# A nanobody against a Nocardia resolvase domain protein

The target is a resolvase/invertase-type recombinase catalytic domain-containing protein from Nocardia, possibly a single domain of it: MTSPHPAARATSGVPDPYRADTRARPHRVKLPPLCYGYVRTDLIDTDRIGEFDEELALIARVQFGHELAGVFHEPPPQNCQLPPALVCLATECARAEANMILTPVGHLSGLAVARMSILDYLAAKTPAHVIEIRMTT

The starting binder is a 114-residue nanobody: QVQLVETGGGLVQPGGSLRLSCTASGFTSSSRPYTWYRQAPGKQRELVAVIGSLFGYINYTDSVRGRFTISRDNTKNMVYLQMNSLKPEDTAVYYCNVNSGKSWGQGTQVTVSS

Predicted structure:
Amino acid sequence: MTSPHPAARATSGVPDPYRADTRARPHRVKLPPLCYGYVRTDLIDTDRIGEFDEELALIARVQFGHELAGVFHEPPPQNCQLPPALVCLATECARAEANMILTPVGHLSGLAVARMSILDYLAAKTPAHVIEIRMTT
Amino acid sequence: QVQLVETGGGLVQPGGSLRLSCTASGFTSSSRPYTWYRQAPGKQRELVAVIGSLFGYINYTDSVRGRFTISRDNTKNMVYLQMNSLKPEDTAVYYCNVNSGKSWGQGTQVTVSS
């Protein structure tokens, strides 16, 4: 059913600081809050995927103090099912205990599955809060 | 591949104003975020202001908010930093960056001194 897709990560690099420290880890283990992005490729010029990823990473870092660990790029959606990159996003957010998902306004809408159902699915499967970023007109 | 040239620095008195420019040259294929950084003597480079294009994102470090204004002209691939009410602690070399960590210009010196 679900296929593991390691290429769904556009950027990685969650730091693993403090591995060399054998002392008690609560004082030394301070990981940045993790964030993932979600971008639908059918709603953008695919030549501009890198630009979307870059500005999402900027927003995550500067406004929210989060590390954008990766962006899931949804291929054009197929009929009557959860989008496969969305499912991979949820799986990774659950595994990594991600705090936040960034997505452009509209990218969770207009699918066979209603936006509120997608939000319920992400809330049930992940600890992450969804933040929708309005694009300029 | 993209080269950045910062201009507009100089010596000003406290309370004065300067307008910095970041000119991109070479090939440009996209509307990319720009960031202004500054580096004071003996200090690490710090973020000053950011401007995006696709989301219209703008933000500032707290110490310059309300005094500095970042803007861009996409048709010329130029980014500006209007700096008002300058203080001695704004003294630094100012850099712009199109692609974080990879595309640095030479910077432009801003000195705020009586």

The site combines a helical face of the target, bearing acidic Glu51, Glu54 and Glu55 and nonpolar Leu58 and Val62, with a hydrophobic patch formed by Phe52, Leu56, Ile59, Pro104, Ile133 and Met135. The nanobody meets it mainly through its CDR2 loop. Numbering is sequential along each chain and follows no antibody scheme. All structures and binding outcomes here are computed; none has been measured.

1. Arg32Glu, in the binder's CDR1, makes predicted binding much weaker. Arg32 forms a salt bridge with target Glu54, and the mutant has no reliable binding pose. Placing one acid opposite another probably turns attraction into repulsion.

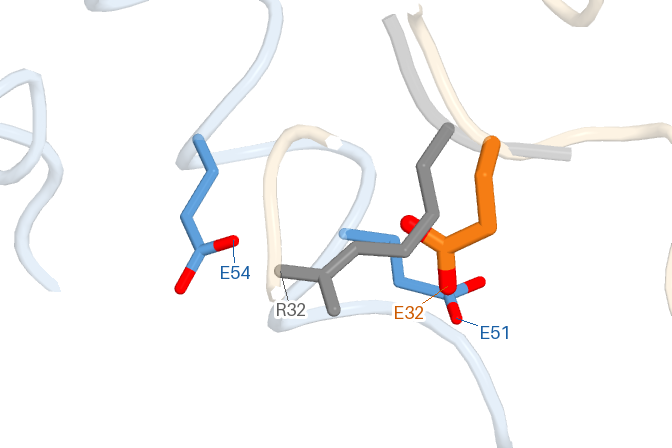
Arg32Glu near target Glu51 and Glu54, with the old side chain gray, the new one orange and target residues blue. Dashes in these pictures mark polar contacts in a single prediction; some don't hold up in repeat predictions, and the text doesn't count them.

2. Arg32Lys scores far below the starting design. Lysine keeps the positive charge, yet the binder cannot be placed with confidence. Charge alone seems insufficient here: pairing with target Glu54 may depend on arginine's reach or its forked guanidinium group.

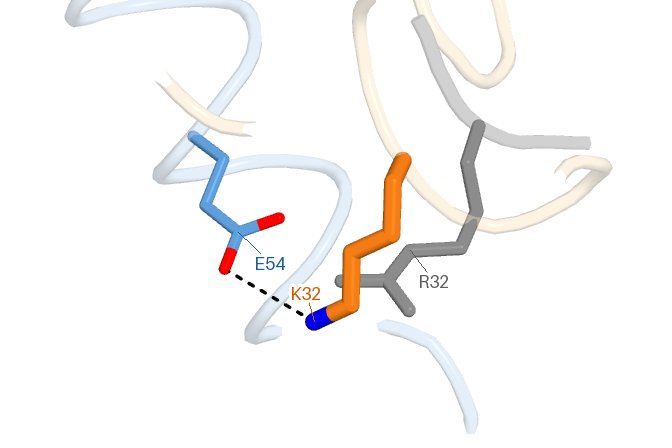
Arg32Lys beside target Glu54.

3. Ser30His, also in CDR1, leaves predicted affinity about the same. Neither side chain touches the target consistently. Elsewhere, target Val62 gains contact with binder Leu47 and loses it with binder Asn59. The replacement is not kept.

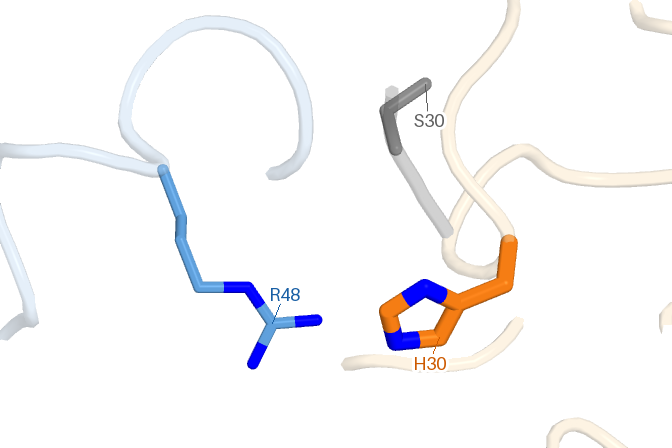
Ser30His near target Arg48, with the old binder overlaid on the new pose.

4. With Ser53Tyr/Leu54Ile/Tyr57Arg in CDR2, predicted affinity falls sharply. Originally, the backbones of binder Ser53 and Leu54 hydrogen-bond to target Glu55, while Tyr57 lies against target Ile59, Val62 and Gln63. The mutant has no dependable pose. Bulk at 53 or charge against a nonpolar surface at 57 could be responsible, but the effects cannot be separated.

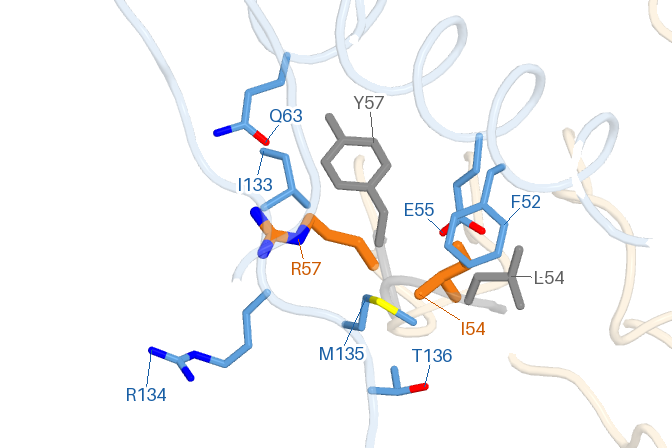
Tyr57Arg and Leu54Ile overlaid on the earlier pose, near target Phe52, Glu55 and Gln63.

5. Phe55Tyr gives much weaker predicted binding. Binder Phe55 nestles into the hydrophobic patch, touching target Phe52, Leu56, Ile59, Pro104, Ile133 and Met135. With tyrosine, no convincing complex emerges, plausibly because its added hydroxyl lacks room or a hydrogen-bond partner there.

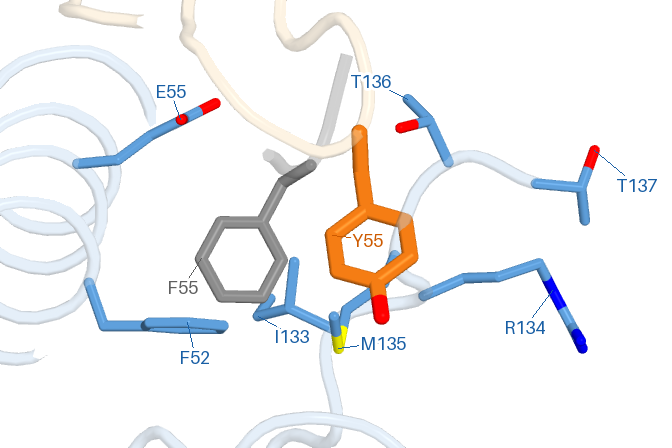
Phe55Tyr overlaid on the earlier pose, near target Phe52, Glu55, Ile133 and Met135.

6. Leu54Gln/Phe55Leu/Asn99Gly scores about level with the starting design, which stays in place. Binder Gln54 preserves the contacts with target Arg48, Glu51 and Phe52. Binder Leu55 remains in the patch but no longer reaches target Ile59, Ile133 or Met135, and both backbones still bond to target Glu55. Position 99, in CDR3, only grazes the target either way. New contacts from binder Ser31 to target Arg48 and binder Leu47 to target Val62 may offset the lost packing.

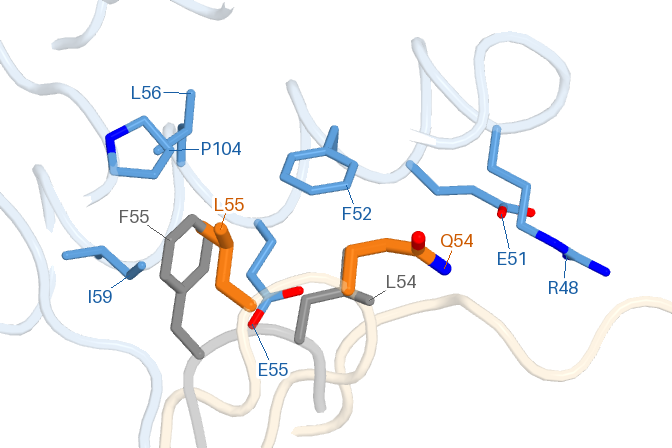
Phe55Leu and Leu54Gln among target Arg48, Phe52, Glu55, Leu56 and Pro104.

7. With Tyr57Phe, predicted affinity rises sharply, and this becomes the best design so far. Removing the hydroxyl costs a hydrogen bond to the backbone of target Gln63, but the ring keeps its contacts with target Ile59, Val62 and Gln63 and adds Leu58. Binder Gly56 gains a backbone-to-backbone hydrogen bond with target Arg134. Binder Asn99 now reaches target Leu58, while binder Pro33 leaves target Glu54. The lost bond may have been holding the loop in a less favorable position.

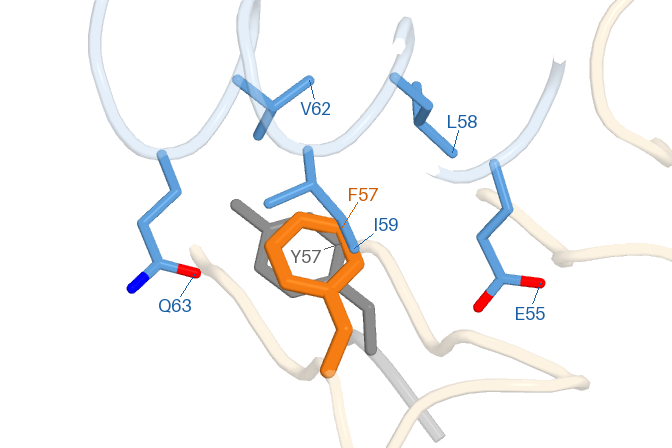
Tyr57Phe beside target Leu58, Ile59, Val62 and Gln63.

8. Pro33Ala/Phe57Tyr/Asn99Glu scores far below the Phe57 design. Binder Ala33 trades proline's packing against target Glu55 and Leu58 for contact and a backbone bond with Glu54. Tyr57 bonds to target Gln63 and Glu55, and Glu99 forms a salt bridge with target Arg61. However, the backbone bonds from binder Ser53 and Gly56 to target Thr136 and Arg134 disappear. Holding this end of the target chain may matter more than adding polar contacts on the helix.

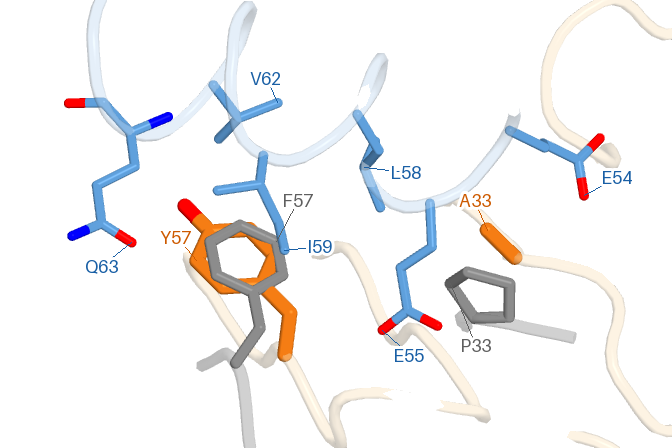
Phe57Tyr and Pro33Ala with target Glu54, Glu55, Leu58, Val62 and Gln63.

9. Gly52Asp, in CDR2, makes predicted binding far weaker. Binder Gly52 just brushes target Glu55, and the mutant finds no settled pose. Aspartate probably crowds this spot and repels the very glutamate that anchors the CDR2 backbone.

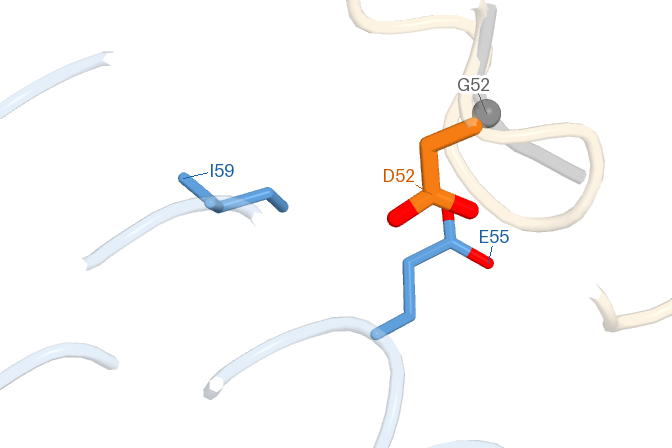
Gly52Asp overlaid on the earlier pose, near target Glu55 and Ile59.

10. Ser31Thr/Ser53Ala/Gly56Glu makes predicted binding stronger, and all three replacements join Phe57 in the best design so far. Binder Glu56 keeps the backbone bond to target Arg134, adds a salt bridge to it, and rests against both Arg134 and Thr136. Ala53 retains the bonds to target Glu55 and Thr136, which need no serine hydroxyl. Thr31 gives up serine's hydrogen bond to target Glu51. The new charge pair is a plausible source of the gain, though it is not tested alone.

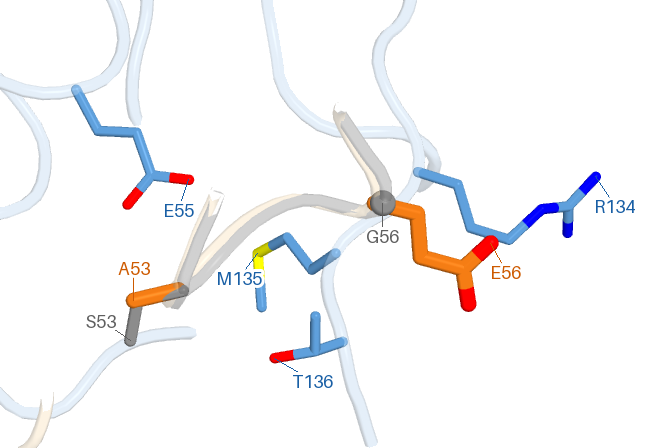
Gly56Glu and Ser53Ala with target Glu55, Arg134, Met135 and Thr136.

11. Leu54Asn scores far below this new best design. Binder Leu54 lies against target Glu51 and Phe52, and its backbone bonds to target Glu55 and Thr136. With asparagine, the pose becomes uncertain. Polarity alone is an unlikely explanation, since glutamine is tolerated in mutant 6, albeit among other changes. Asparagine's shorter side chain may pack poorly or compete for the loop's backbone bonds.

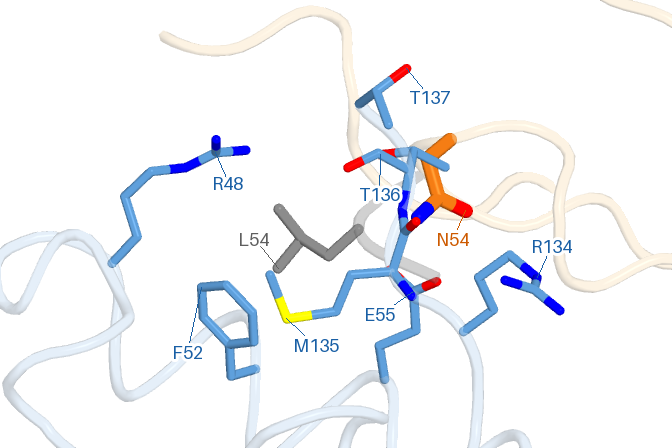
Leu54Asn overlaid on the earlier pose, near target Arg48, Phe52, Glu55 and Thr136.

12. For Thr28Gly/Leu54Asn/Gly101Ser, predicted affinity falls steeply. Again the binder has no reliable placement. Its Thr28 in CDR1 and Gly101 in CDR3 have no steady target contacts to lose, and the previous mutant suggests that Asn54 is enough to explain the result.

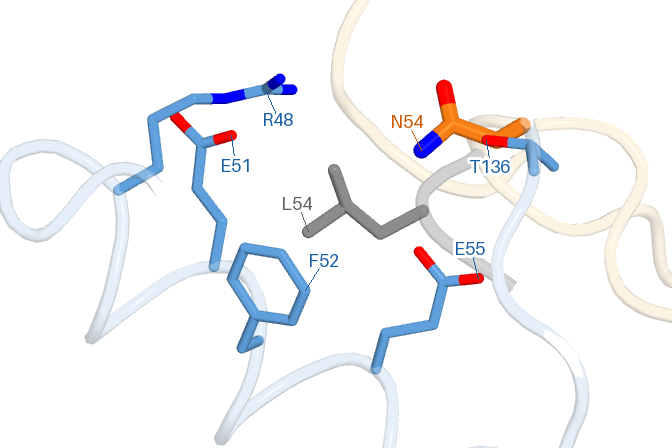
Leu54Asn overlaid on the earlier pose, near target Glu51, Phe52, Glu55 and Thr136.

13. Thr31Leu/Phe55Asp/Glu56Tyr gives far weaker predicted binding, with no credible pose. Binder Thr31 only skims target Arg48 and Glu51, but Asp55 would push a charge into the hydrophobic patch, and Tyr56 cannot form the salt bridge to target Arg134. Either could be costly.

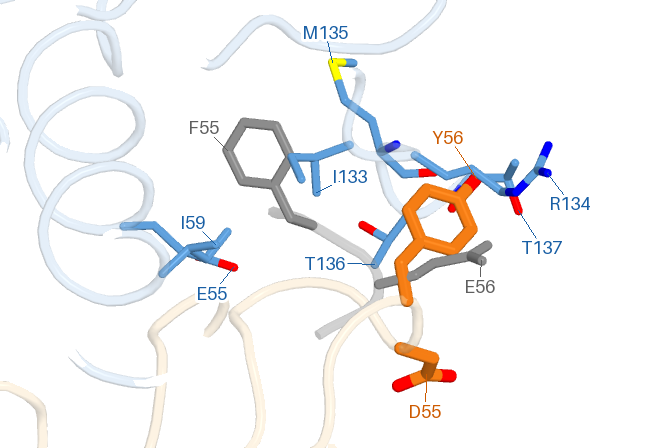
Phe55Asp and Glu56Tyr overlaid on the earlier pose, near target Ile59, Ile133, Arg134 and Met135.

14. Ala53Ser/Glu56Gly/Phe57Tyr, which restores the original CDR2, scores far below the best design so far. Binder position 53 loses its bond to target Thr136, and position 56 loses its hold on target Arg134. Tyr57 bonds to target Gln63 and Glu55, while CDR1 regains contacts with target Glu51 and Glu54, including the Arg32 salt bridge. As in mutant 8, gains along the helix do not appear to compensate.

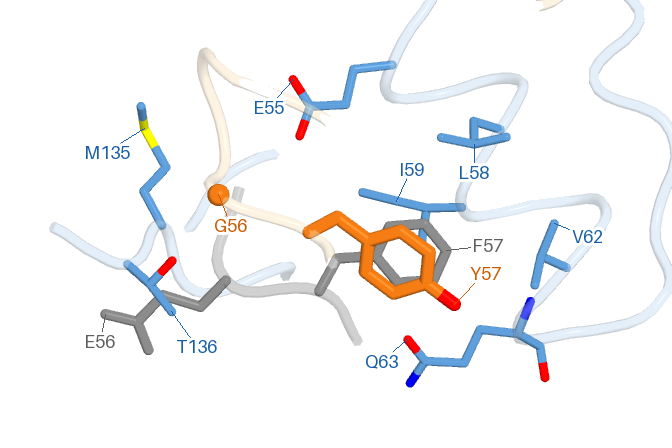
Phe57Tyr and Glu56Gly with target Glu55, Val62, Gln63 and Thr136.

15. With Ser30Asp/Ala53Tyr/Glu56Trp, predicted affinity falls a long way, and the complex cannot be modelled confidently. Binder Ser30 has no steady contact, but the other replacements put large rings where CDR2 meets target Glu55, Arg134 and Thr136, and remove the salt bridge. Crowding is plausible, although Tyr53, as in mutant 4, is not tested alone.

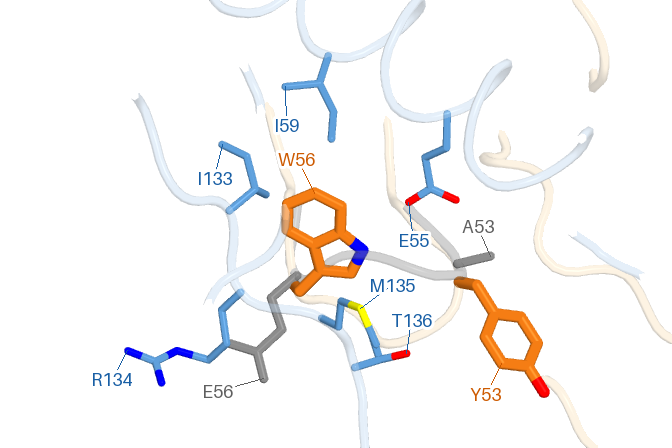
Glu56Trp and Ala53Tyr overlaid on the earlier pose, near target Glu55, Arg134 and Thr136.

16. Leu54Val leaves predicted binding essentially unchanged and is not carried forward. Valine still touches target Glu51 and Phe52, adds contact with Glu55, and preserves the backbone bonds to target Glu55 and Thr136. A smaller nonpolar side chain seems sufficient here.

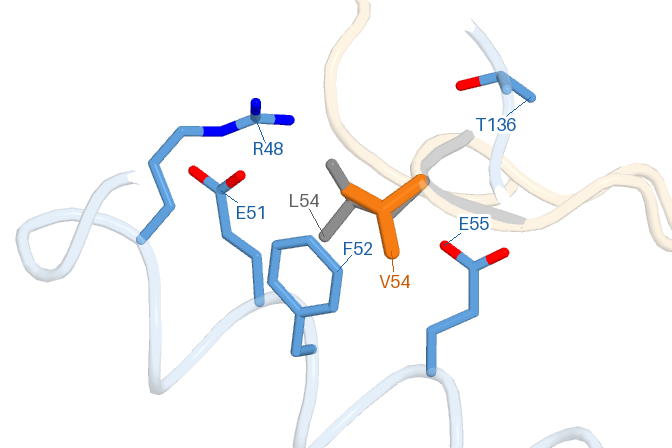
Leu54Val with target Arg48, Glu51, Phe52, Glu55 and Thr136.

The best design overall is mutant 10, which carries Ser31Thr/Ser53Ala/Gly56Glu/Tyr57Phe, has a confidently predicted interface and scores far above the start: QVQLVETGGGLVQPGGSLRLSCTASGFTSSTRPYTWYRQAPGKQRELVAVIGALFEFINYTDSVRGRFTISRDNTKNMVYLQMNSLKPEDTAVYYCNVNSGKSWGQGTQVTVSS

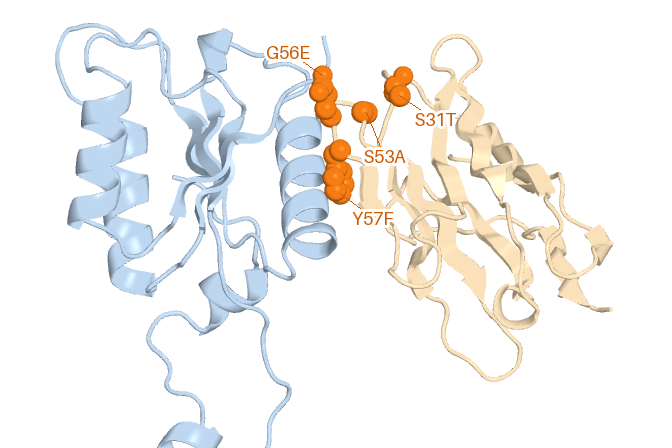
The final complex, with the target pale blue, the binder pale orange and side chains that differ from the start as orange spheres.

The predictions favor a binder whose CDR2 spans the target's helix and the end of its chain, with the backbone of positions 53 to 56 bonding to target Glu55, Arg134 and Thr136. Position 55 should be nonpolar to suit the hydrophobic patch: phenylalanine covers it broadly, and leucine is tolerated in one combination. Phenylalanine at 57, against target Leu58, Ile59 and Val62, gives the clearest single gain. The favored loop also has glycine at 52, a small residue at 53, leucine or valine at 54, and glutamate at 56 facing target Arg134. Binder Pro33, Leu47, Val50 and Asn59 add packing along the helix.

The predictions argue against aspartate at binder position 52, asparagine at 54 and tyrosine at 55 or 57, and, less directly, against charge at 55 and large rings at 53 or 56. Arg32 is best retained, since the starting design accepts neither lysine nor glutamate there, although its salt bridge is absent from the final interface.